# Substitutions in an antibody Fv against a bacterial glyoxalase/bleomycin resistance protein/dioxygenase

Target, glyoxalase/bleomycin resistance protein/dioxygenase: MIHIREIDHIVLRVTDLEQMLRFYCDALGCTVDRRLDNIGLVQLRAGSAMLDLVPVDGKLGSVGGAAPGKEGRNLDHFCFRVEPFDEATIRAHLVAHGVAAGELESRNGAEGEGPSIYVTDPEGNVVELKGPPYD

Starting Fv, with the heavy (HC) and light (LC) chains each numbered sequentially: VH: EVQLVESGGGLVQPGGSLRLSCAASGFTFSGPDFHWVRQAPGKGLEWVASIELEYDETYYADSVKGRFTISADTSKNTAYLQMNSLRAEDTAVYYCARRYGEASFAYWGQGTLVTVSS VL: DIQMTQSPSSLSASVGDRVTITCRASQSGYFNVAWYQQKPGKAPKLLIYSTNNLQSGVPSRFSGSRSGTDFTLTISSLQPEDFATYYCQQYTNDIYTFGQGTKVEIK

The two are predicted to dock like this:
Amino acid sequence: MIHIREIDHIVLRVTDLEQMLRFYCDALGCTVDRRLDNIGLVQLRAGSAMLDLVPVDGKLGSVGGAAPGKEGRNLDHFCFRVEPFDEATIRAHLVAHGVAAGELESRNGAEGEGPSIYVTDPEGNVVELKGPPYD
Amino acid sequence: EVQLVESGGGLVQPGGSLRLSCAASGFTFSGPDFHWVRQAPGKGLEWVASIELEYDETYYADSVKGRFTISADTSKNTAYLQMNSLRAEDTAVYYCARRYGEASFAYWGQGTLVTVSS
Amino acid sequence: DIQMTQSPSSLSASVGDRVTITCRASQSGYFNVAWYQQKPGKAPKLLIYSTNNLQSGVPSRFSGSRSGTDFTLTISSLQPEDFATYYCQQYTNDIYTFGQGTKVEIK
């Protein structure tokens, strides 16, 4: 029997590594765990999970075919659980980093319904910032 | 618990060769990485070589390129450092190390001494 | 290649002192630094990983931080067992780079 505990990591193929690093590290607060620049892999820490960035023109990323575009995207969005979740503080920080944010909405997730804001990274991936559940 | 044990050090003349081994035990699976770090007497730490088995990559410090070869036998959970054309400046304690998830070395052996002298 | 210039090369301190050791990276960028402690005749021991994360089993008096290209290890209240040599380390471009080391001695 397979018992899933959690999603351990997600890997994004990227075209502009430095721009994506600015977004995920400076704007969203990820930190770099490890870089293997020779093969084109940067592993970011996102709380207890990992987000990996793989440049499409690197050794690893070229295996995946054409660079991501607007057509045929398989990933609709992914979600970072943010704590504390304070809308005013989050919006001020995003504005300071030039990141446009969606409206505050109530959205369901693994812990139940809670406050949620969508942002979009420089390459069009949608990232949800989700706070703790209301109950 | 988890251990790294180096072996194969000793006294060798300049131009000679040695093969170092690093046996890993207590890990829950064969590790994907091994690293060699050396320390000359009274000096600081110097990275020597790495093997990243997940990606079939090996890396070497400029000071040892062409002379040293890192390899691993995953069935024995053991890494090797073949050192050829040894020089006096290769005299050092050689440590084996492994990462835990990120780029820092969480696991270290106790080291093996290599002395290169006439 | 990022070079790490560690300072000071040595310092003398008393038990209870606050000690600060700095590594300066030769360029800015998205990377982390680890800190190691080494006592004579022993292997290095990881203290801090990913710039500011305390390794399991390491006392909370140790902390790490970053400001620009300067990475700092702080010992808030030096203990007798903390007299050792400390190294910073980074990994980029598929190589590891250690600082030159800082020896912390009894005053």

All structures and outcomes described here were computed, and none was measured experimentally.

## Candidate 1: HC Phe29Ser, HC Glu52Thr and LC Thr92Pro

Predicted binding was stronger than for the starting design, and this candidate became the baseline. In CDR-L3, Thr92 had only grazed the target, whereas Pro92 lay against the strand residues Val32, Asp33 and Arg34 and made a backbone hydrogen bond with Arg35.

In CDR-H2, position 52 exchanged its salt bridge to target Arg34 for a hydrogen bond. HC Asp33 and HC Glu54 took up salt bridges to that arginine, while the like-charged HC Arg99 was no longer close to it. HC position 29 made no steady contact in either form. Closer strand packing and better charge pairing plausibly outweighed lost contacts at HC Glu102 and the LC Tyr30 backbone, though no single substitution could be credited.

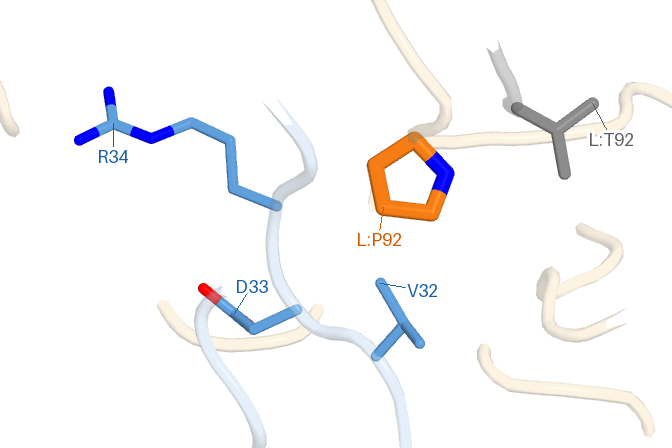
LC Thr92Pro beside target Val32, Asp33 and Arg34, with the old binder laid onto the new pose, the old side chain gray, the new one orange and target residues blue. These views use one predicted model apiece and draw its polar contacts as dashes; only those that persist from model to model count as bonds in the text.

## Candidate 2: HC Gly101Gln and LC Tyr30Leu

The modelled interaction got weaker, so the baseline stood. Tyr30, in CDR-L1, had rested on the target helix at Leu21, Arg22, Cys25 and Asp26 and hydrogen-bonded to Asp26. Leucine, shorter and without a hydroxyl, kept the other packing but lost Asp26 entirely. Position 101 in CDR-H3 remained marginal, which made the tyrosine's removal the likelier cause.

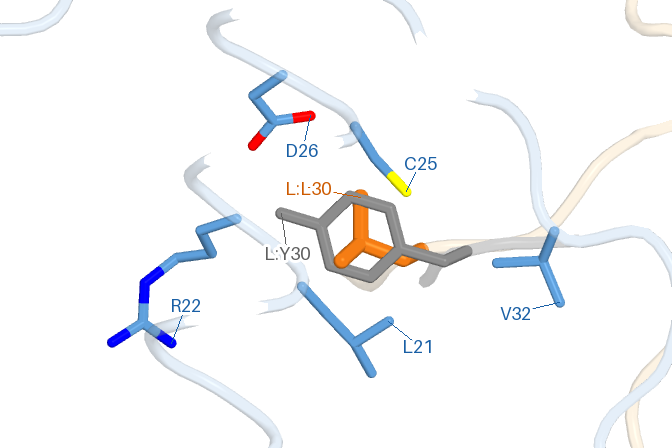
LC Tyr30Leu with target Leu21, Arg22, Cys25, Asp26 and Val32.

## Candidate 3: HC Gly101Trp and LC Pro92Arg

The calculation disfavored this pair, and it was dropped. LC Arg92 gained a salt bridge to target Asp37, but gave up proline's packing along Val32 to Arg34 and sat near the positive Arg35. HC Asp33 and HC Thr52 let go of target Arg34, and HC Arg99 again lay close to it. The new ion pair and added backbone bonds to Arg35 apparently did not compensate. HC Trp101, despite its bulk, only brushed target Asp33.

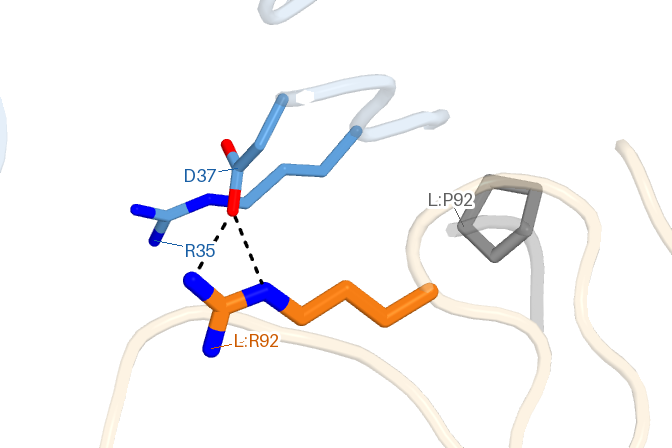
LC Pro92Arg with target Arg35 and Asp37, the old binder laid onto the new pose.

## Candidate 4: HC Glu57Leu and HC Gly101His

Predicted binding was weaker than the baseline's. Glu57, in CDR-H2, had packed against target Ile39, hydrogen-bonded to Asn38 and paired with Lys59. Leucine kept only the Ile39 contact, suggesting that these target loops wanted polar partners as well as hydrophobic surface. HC His101 added no firm contact, and the bond from HC Thr52 to target Arg34 disappeared. Neither substitution was kept.

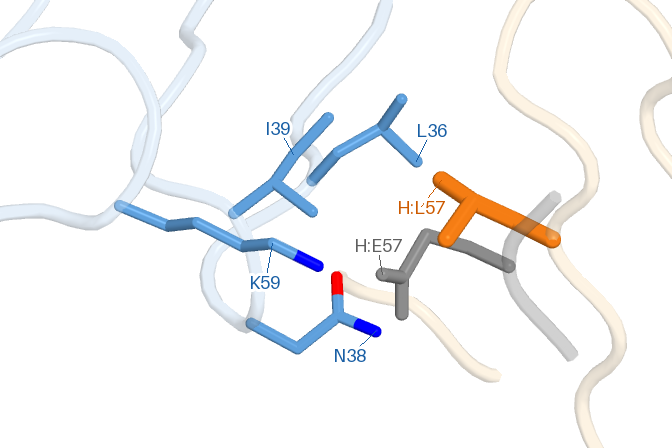
HC Glu57Leu with target Leu36, Asn38, Ile39 and Lys59.

## Candidate 5: LC Tyr30Leu and LC Asn93Val

This candidate was strongly disfavored by the calculation and discarded. It could not be placed reliably on the target, so its contacts were unknown. Leu30 had still allowed a defined complex in candidate 2. Replacing Asn93, which only skimmed target Val32 and Arg35, may therefore have compounded the damage, perhaps because a β-branched valine altered CDR-L3.

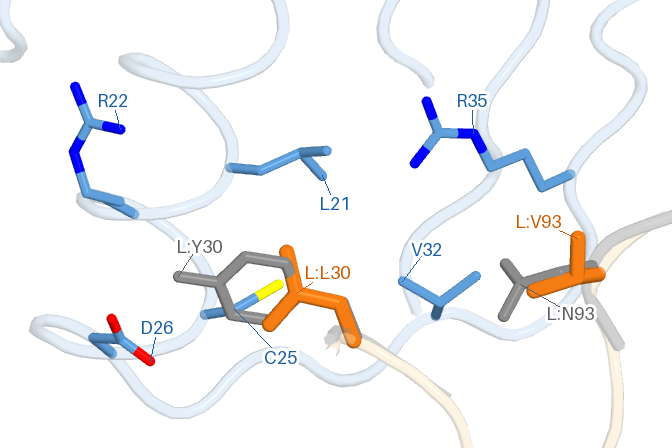
LC Tyr30Leu and LC Asn93Val laid onto the earlier design's pose, with target Leu21, Arg22, Cys25, Asp26, Val32 and Arg35.

## Candidate 6: HC Asp33Tyr and HC Glu54Ala

The modelled interaction weakened, leaving the baseline unchanged. These substitutions removed the CDR-H1 and CDR-H2 carboxylates that had paired with target Arg34. Tyr33 still packed against the arginine and hydrogen-bonded to it, but Ala54 had no steady partner, HC Thr52 lost its bond, and HC Arg99 came near. A neutral aromatic contact seemed a poor exchange for charge complementarity.

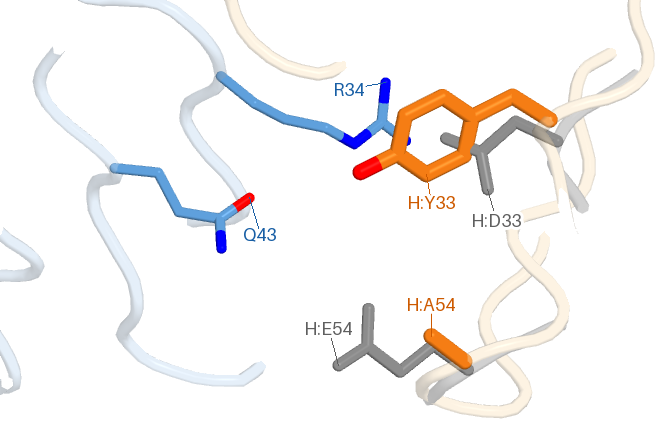
HC Asp33Tyr and HC Glu54Ala with target Arg34 and Gln43.

## Candidate 7: HC Tyr55Gly, HC Tyr59Glu and HC Gly101Ala

Predicted binding was much weaker, with no trustworthy model of the complex, and the baseline was retained. In CDR-H2, Tyr55 had covered the hydrophobic patch of target Leu36, Ile39, Leu41 and Leu60, while Tyr59 lay against Leu36 and Asn38. Glycine offered no side chain, and glutamate was a poor match for leucine. Losing both rings was a likelier explanation than the methyl group added at the peripheral position 101.

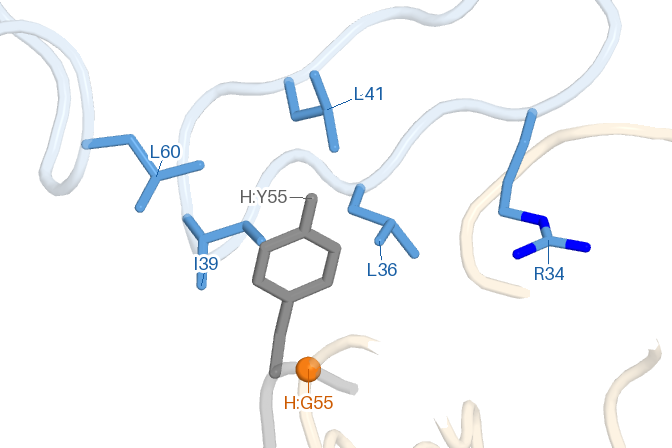
HC Tyr55Gly with target Arg34, Leu36, Ile39, Leu41 and Leu60.

## Candidate 8: LC Asn53Lys and LC Ile95Pro

The calculation favored this pair, which was carried forward as the baseline. Neither position 53 in CDR-L2 nor position 95 in CDR-L3 touched the target steadily, before or after. Some contacts even lapsed, including the bonds from HC Thr52 to target Arg34 and from the LC Pro92 backbone to Arg35. Proline might have stiffened CDR-L3, but the contacts did not explain the gain.

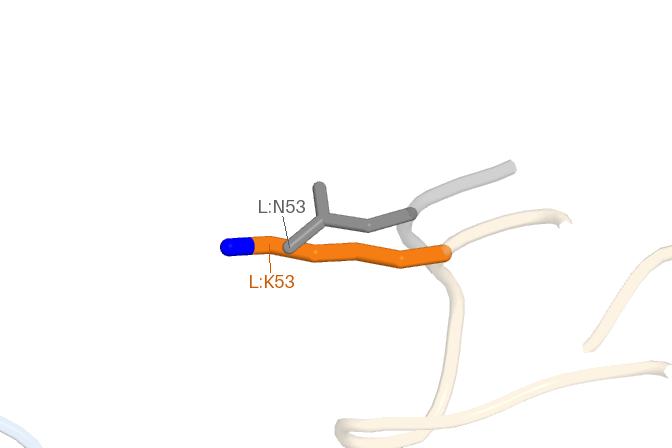
LC Asn53Lys, with no target residue close enough to be drawn.

## Candidate 9: HC Glu57Pro and LC Tyr30Phe

Predicted binding weakened against the updated baseline, and both substitutions were set aside. LC Phe30 preserved the packing on the target helix but, lacking the hydroxyl, lost the hydrogen bond to Asp26. HC Pro57 touched target Leu36 instead of Ile39 and could not pair with Lys59. HC Glu54 also lost its salt bridge to target Arg34, which again had HC Arg99 nearby. These polar losses probably outweighed a new bond from HC Tyr59 to target Asn38.

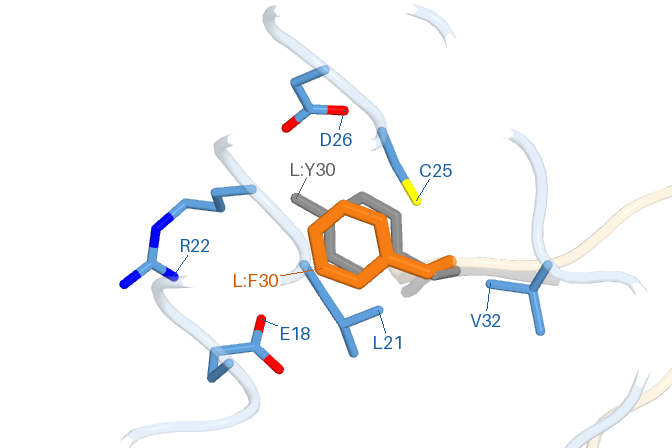
LC Tyr30Phe with target Glu18, Leu21, Arg22, Cys25, Asp26 and Val32.

## Candidate 10: HC Glu57Lys, HC Arg99Ser and LC Tyr30Phe

The modelled interaction got far weaker, and the candidate was not kept. With no dependable binding geometry, only the old contacts offered clues. Lys57 put a positive charge where glutamate had paired with target Lys59, and Phe30 again lacked the hydroxyl for Asp26. Ser99 removed a CDR-H3 arginine that, in this baseline, bonded to both the side chain and backbone of target Asp33. HC Arg99 had thus been more than a source of repulsion.

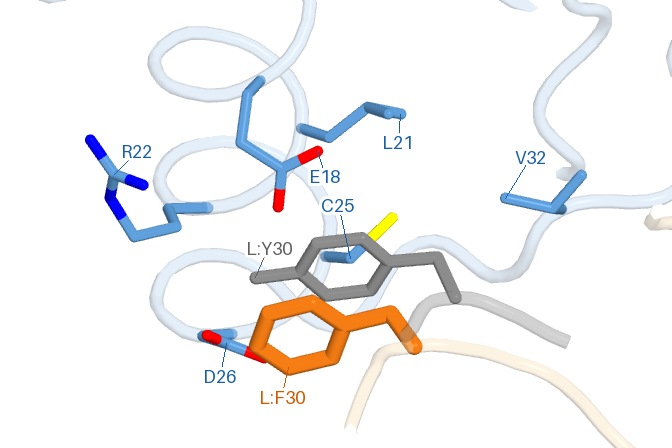
LC Tyr30Phe laid onto the earlier design's pose, with target Glu18, Leu21, Arg22, Cys25, Asp26 and Val32.

## Candidate 11: HC Thr52Ser, HC Tyr59Glu and LC Pro92Glu

These substitutions were disfavored by the calculation, so the baseline held. HC Thr52 and HC Tyr59 had both packed against target Leu36. Ser52 made no steady contact, and Glu59 engaged only Asn38. LC Glu92 gained a salt bridge and a backbone bond to target Arg35 but abandoned Val32 to Arg34, while HC Arg99 lost its bond to the target backbone and neared Arg34. As in candidate 3, an ion pair at LC position 92 apparently failed to offset the accompanying losses.

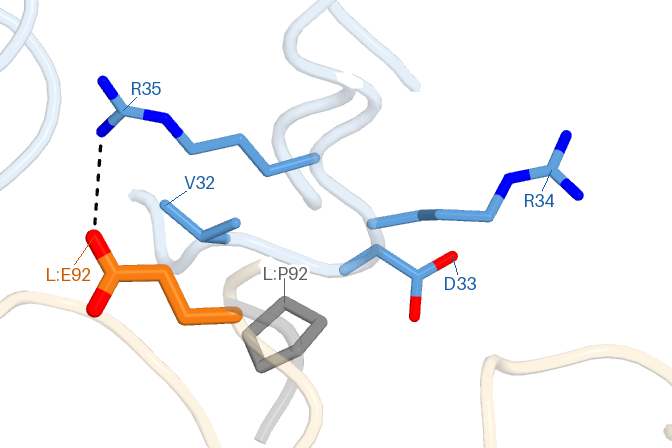
LC Pro92Glu with target Val32, Asp33, Arg34 and Arg35.

## Candidate 12: HC Tyr55Leu, LC Tyr30Thr and LC Pro92Ser

Predicted binding fell sharply, and none of these substitutions was adopted. The model found no convincing arrangement of the complex. The replaced residues had covered the target's Leu36 patch, its helix and its Val32 to Arg34 strand, respectively. Thinning the packing at all of these sites probably left too little to hold the Fv in place.

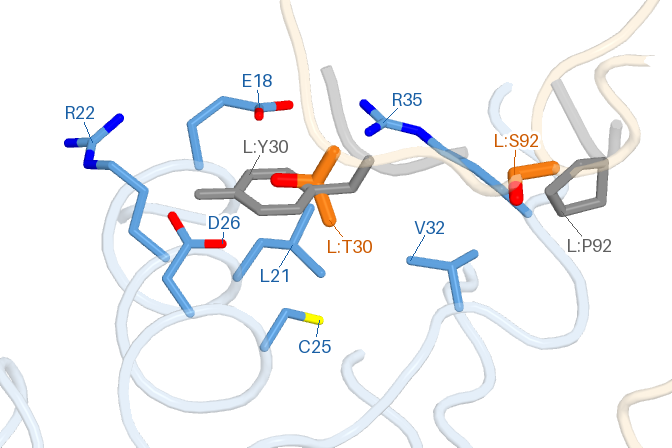
LC Tyr30Thr and LC Pro92Ser with target Glu18, Leu21, Arg22, Cys25, Asp26, Val32 and Arg35.

## Candidate 13: HC Asp33Leu and LC Tyr30Asp

The calculation strongly disfavored this candidate, whose position on the target was uncertain, and the baseline remained. HC Leu33 could not sustain the salt bridge to target Arg34. LC Asp30 replaced the ring on the helix with a short carboxylate that would be expected to repel target Asp26. Either change could have contributed.

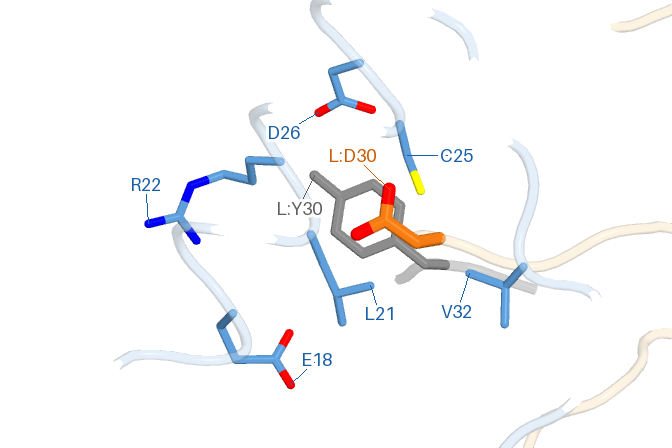
LC Tyr30Asp with target Glu18, Leu21, Arg22, Cys25, Asp26 and Val32.

## Candidate 14: HC Ala103Ile and LC Asp94Tyr

The modelled interaction got stronger, making this the new baseline. In CDR-L3, Asp94 had by then lost steady contact with the target, and tyrosine only just reached Arg35 and Leu36. Position 103 in CDR-H3 had no steady contact as either residue, and HC Arg99 lost its salt bridge to target Asp33. The larger side chains may have supported the binding loops, but the contacts gave no clear reason for the improvement.

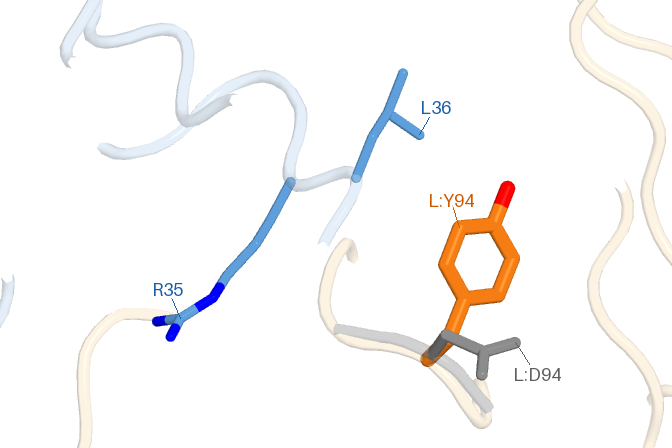
LC Asp94Tyr with target Arg35 and Leu36.

## Candidate 15: HC Tyr55Val, LC Tyr30Pro and LC Asn93Leu

Predicted binding was far weaker, and the baseline was kept. HC Val55 held only target Ile39, losing Leu36 and Leu41. LC Pro30 touched only Leu21 of the target helix and lost the bond to Asp26. LC Leu93 packed against target Arg35, which asparagine had merely grazed, and HC Glu102 gained a backbone bond to target Asp33. These additions apparently could not replace the broad coverage of the tyrosine rings.

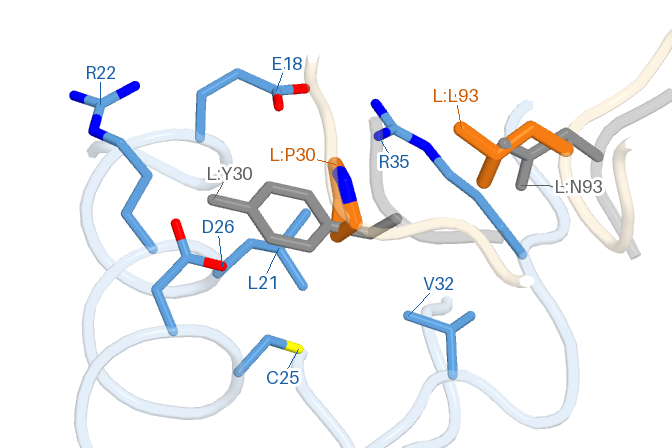
LC Tyr30Pro and LC Asn93Leu with target Glu18, Leu21, Arg22, Cys25, Asp26, Val32 and Arg35.

## The resulting design

Candidate 14 was the best overall. It carried HC Phe29Ser, Glu52Thr and Ala103Ile, with LC Asn53Lys, Thr92Pro, Asp94Tyr and Ile95Pro. Its predicted binding was far stronger than the starting design's, although the modelled interface was only moderately confident.

Final sequence: VH: EVQLVESGGGLVQPGGSLRLSCAASGFTSSGPDFHWVRQAPGKGLEWVASITLEYDETYYADSVKGRFTISADTSKNTAYLQMNSLRAEDTAVYYCARRYGEISFAYWGQGTLVTVSS VL: DIQMTQSPSSLSASVGDRVTITCRASQSGYFNVAWYQQKPGKAPKLLIYSTNKLQSGVPSRFSGSRSGTDFTLTISSLQPEDFATYYCQQYPNYPYTFGQGTKVEIK

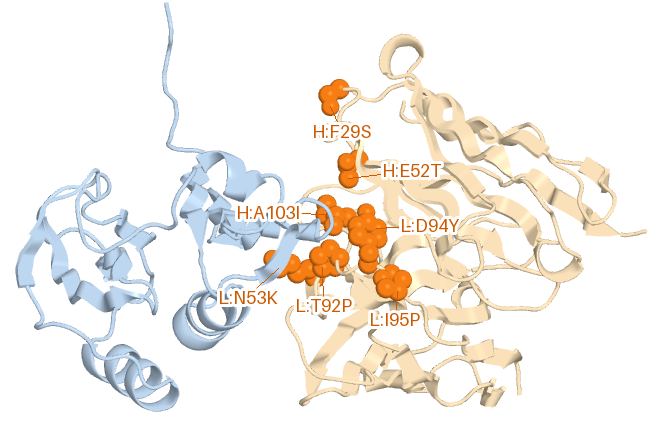
The whole final complex, with the target pale blue, the binder pale orange and side chains that differ from the start as orange spheres.

## What the target wants from a binder

Because substitutions were always tested together, these preferences remained inferences. The predictions favored broad aromatic coverage on both sides of the target's Arg34 strand. LC Tyr30 covered the helix and supplied a hydroxyl for Asp26, while HC Tyr55 and Tyr59 covered the Leu36 patch and neighboring loop, supported by HC Thr52.

Along the strand itself, they favored compact packing from LC Pro92 and carboxylates at HC 33 and 54 for target Arg34. LC Asn32 and HC Arg99 hydrogen-bonded to the target backbone, and HC Glu57 suited both Ile39 and Lys59.

The calculation disfavored candidates that shrank those tyrosines, removed those carboxylates, put a charge at LC 92 or left HC Arg99 beside target Arg34. Enlarging HC Gly101 never yielded a firm contact. The favored candidates all included changes at positions with no steady target contact, making such sites reasonable to explore while preserving the main interface.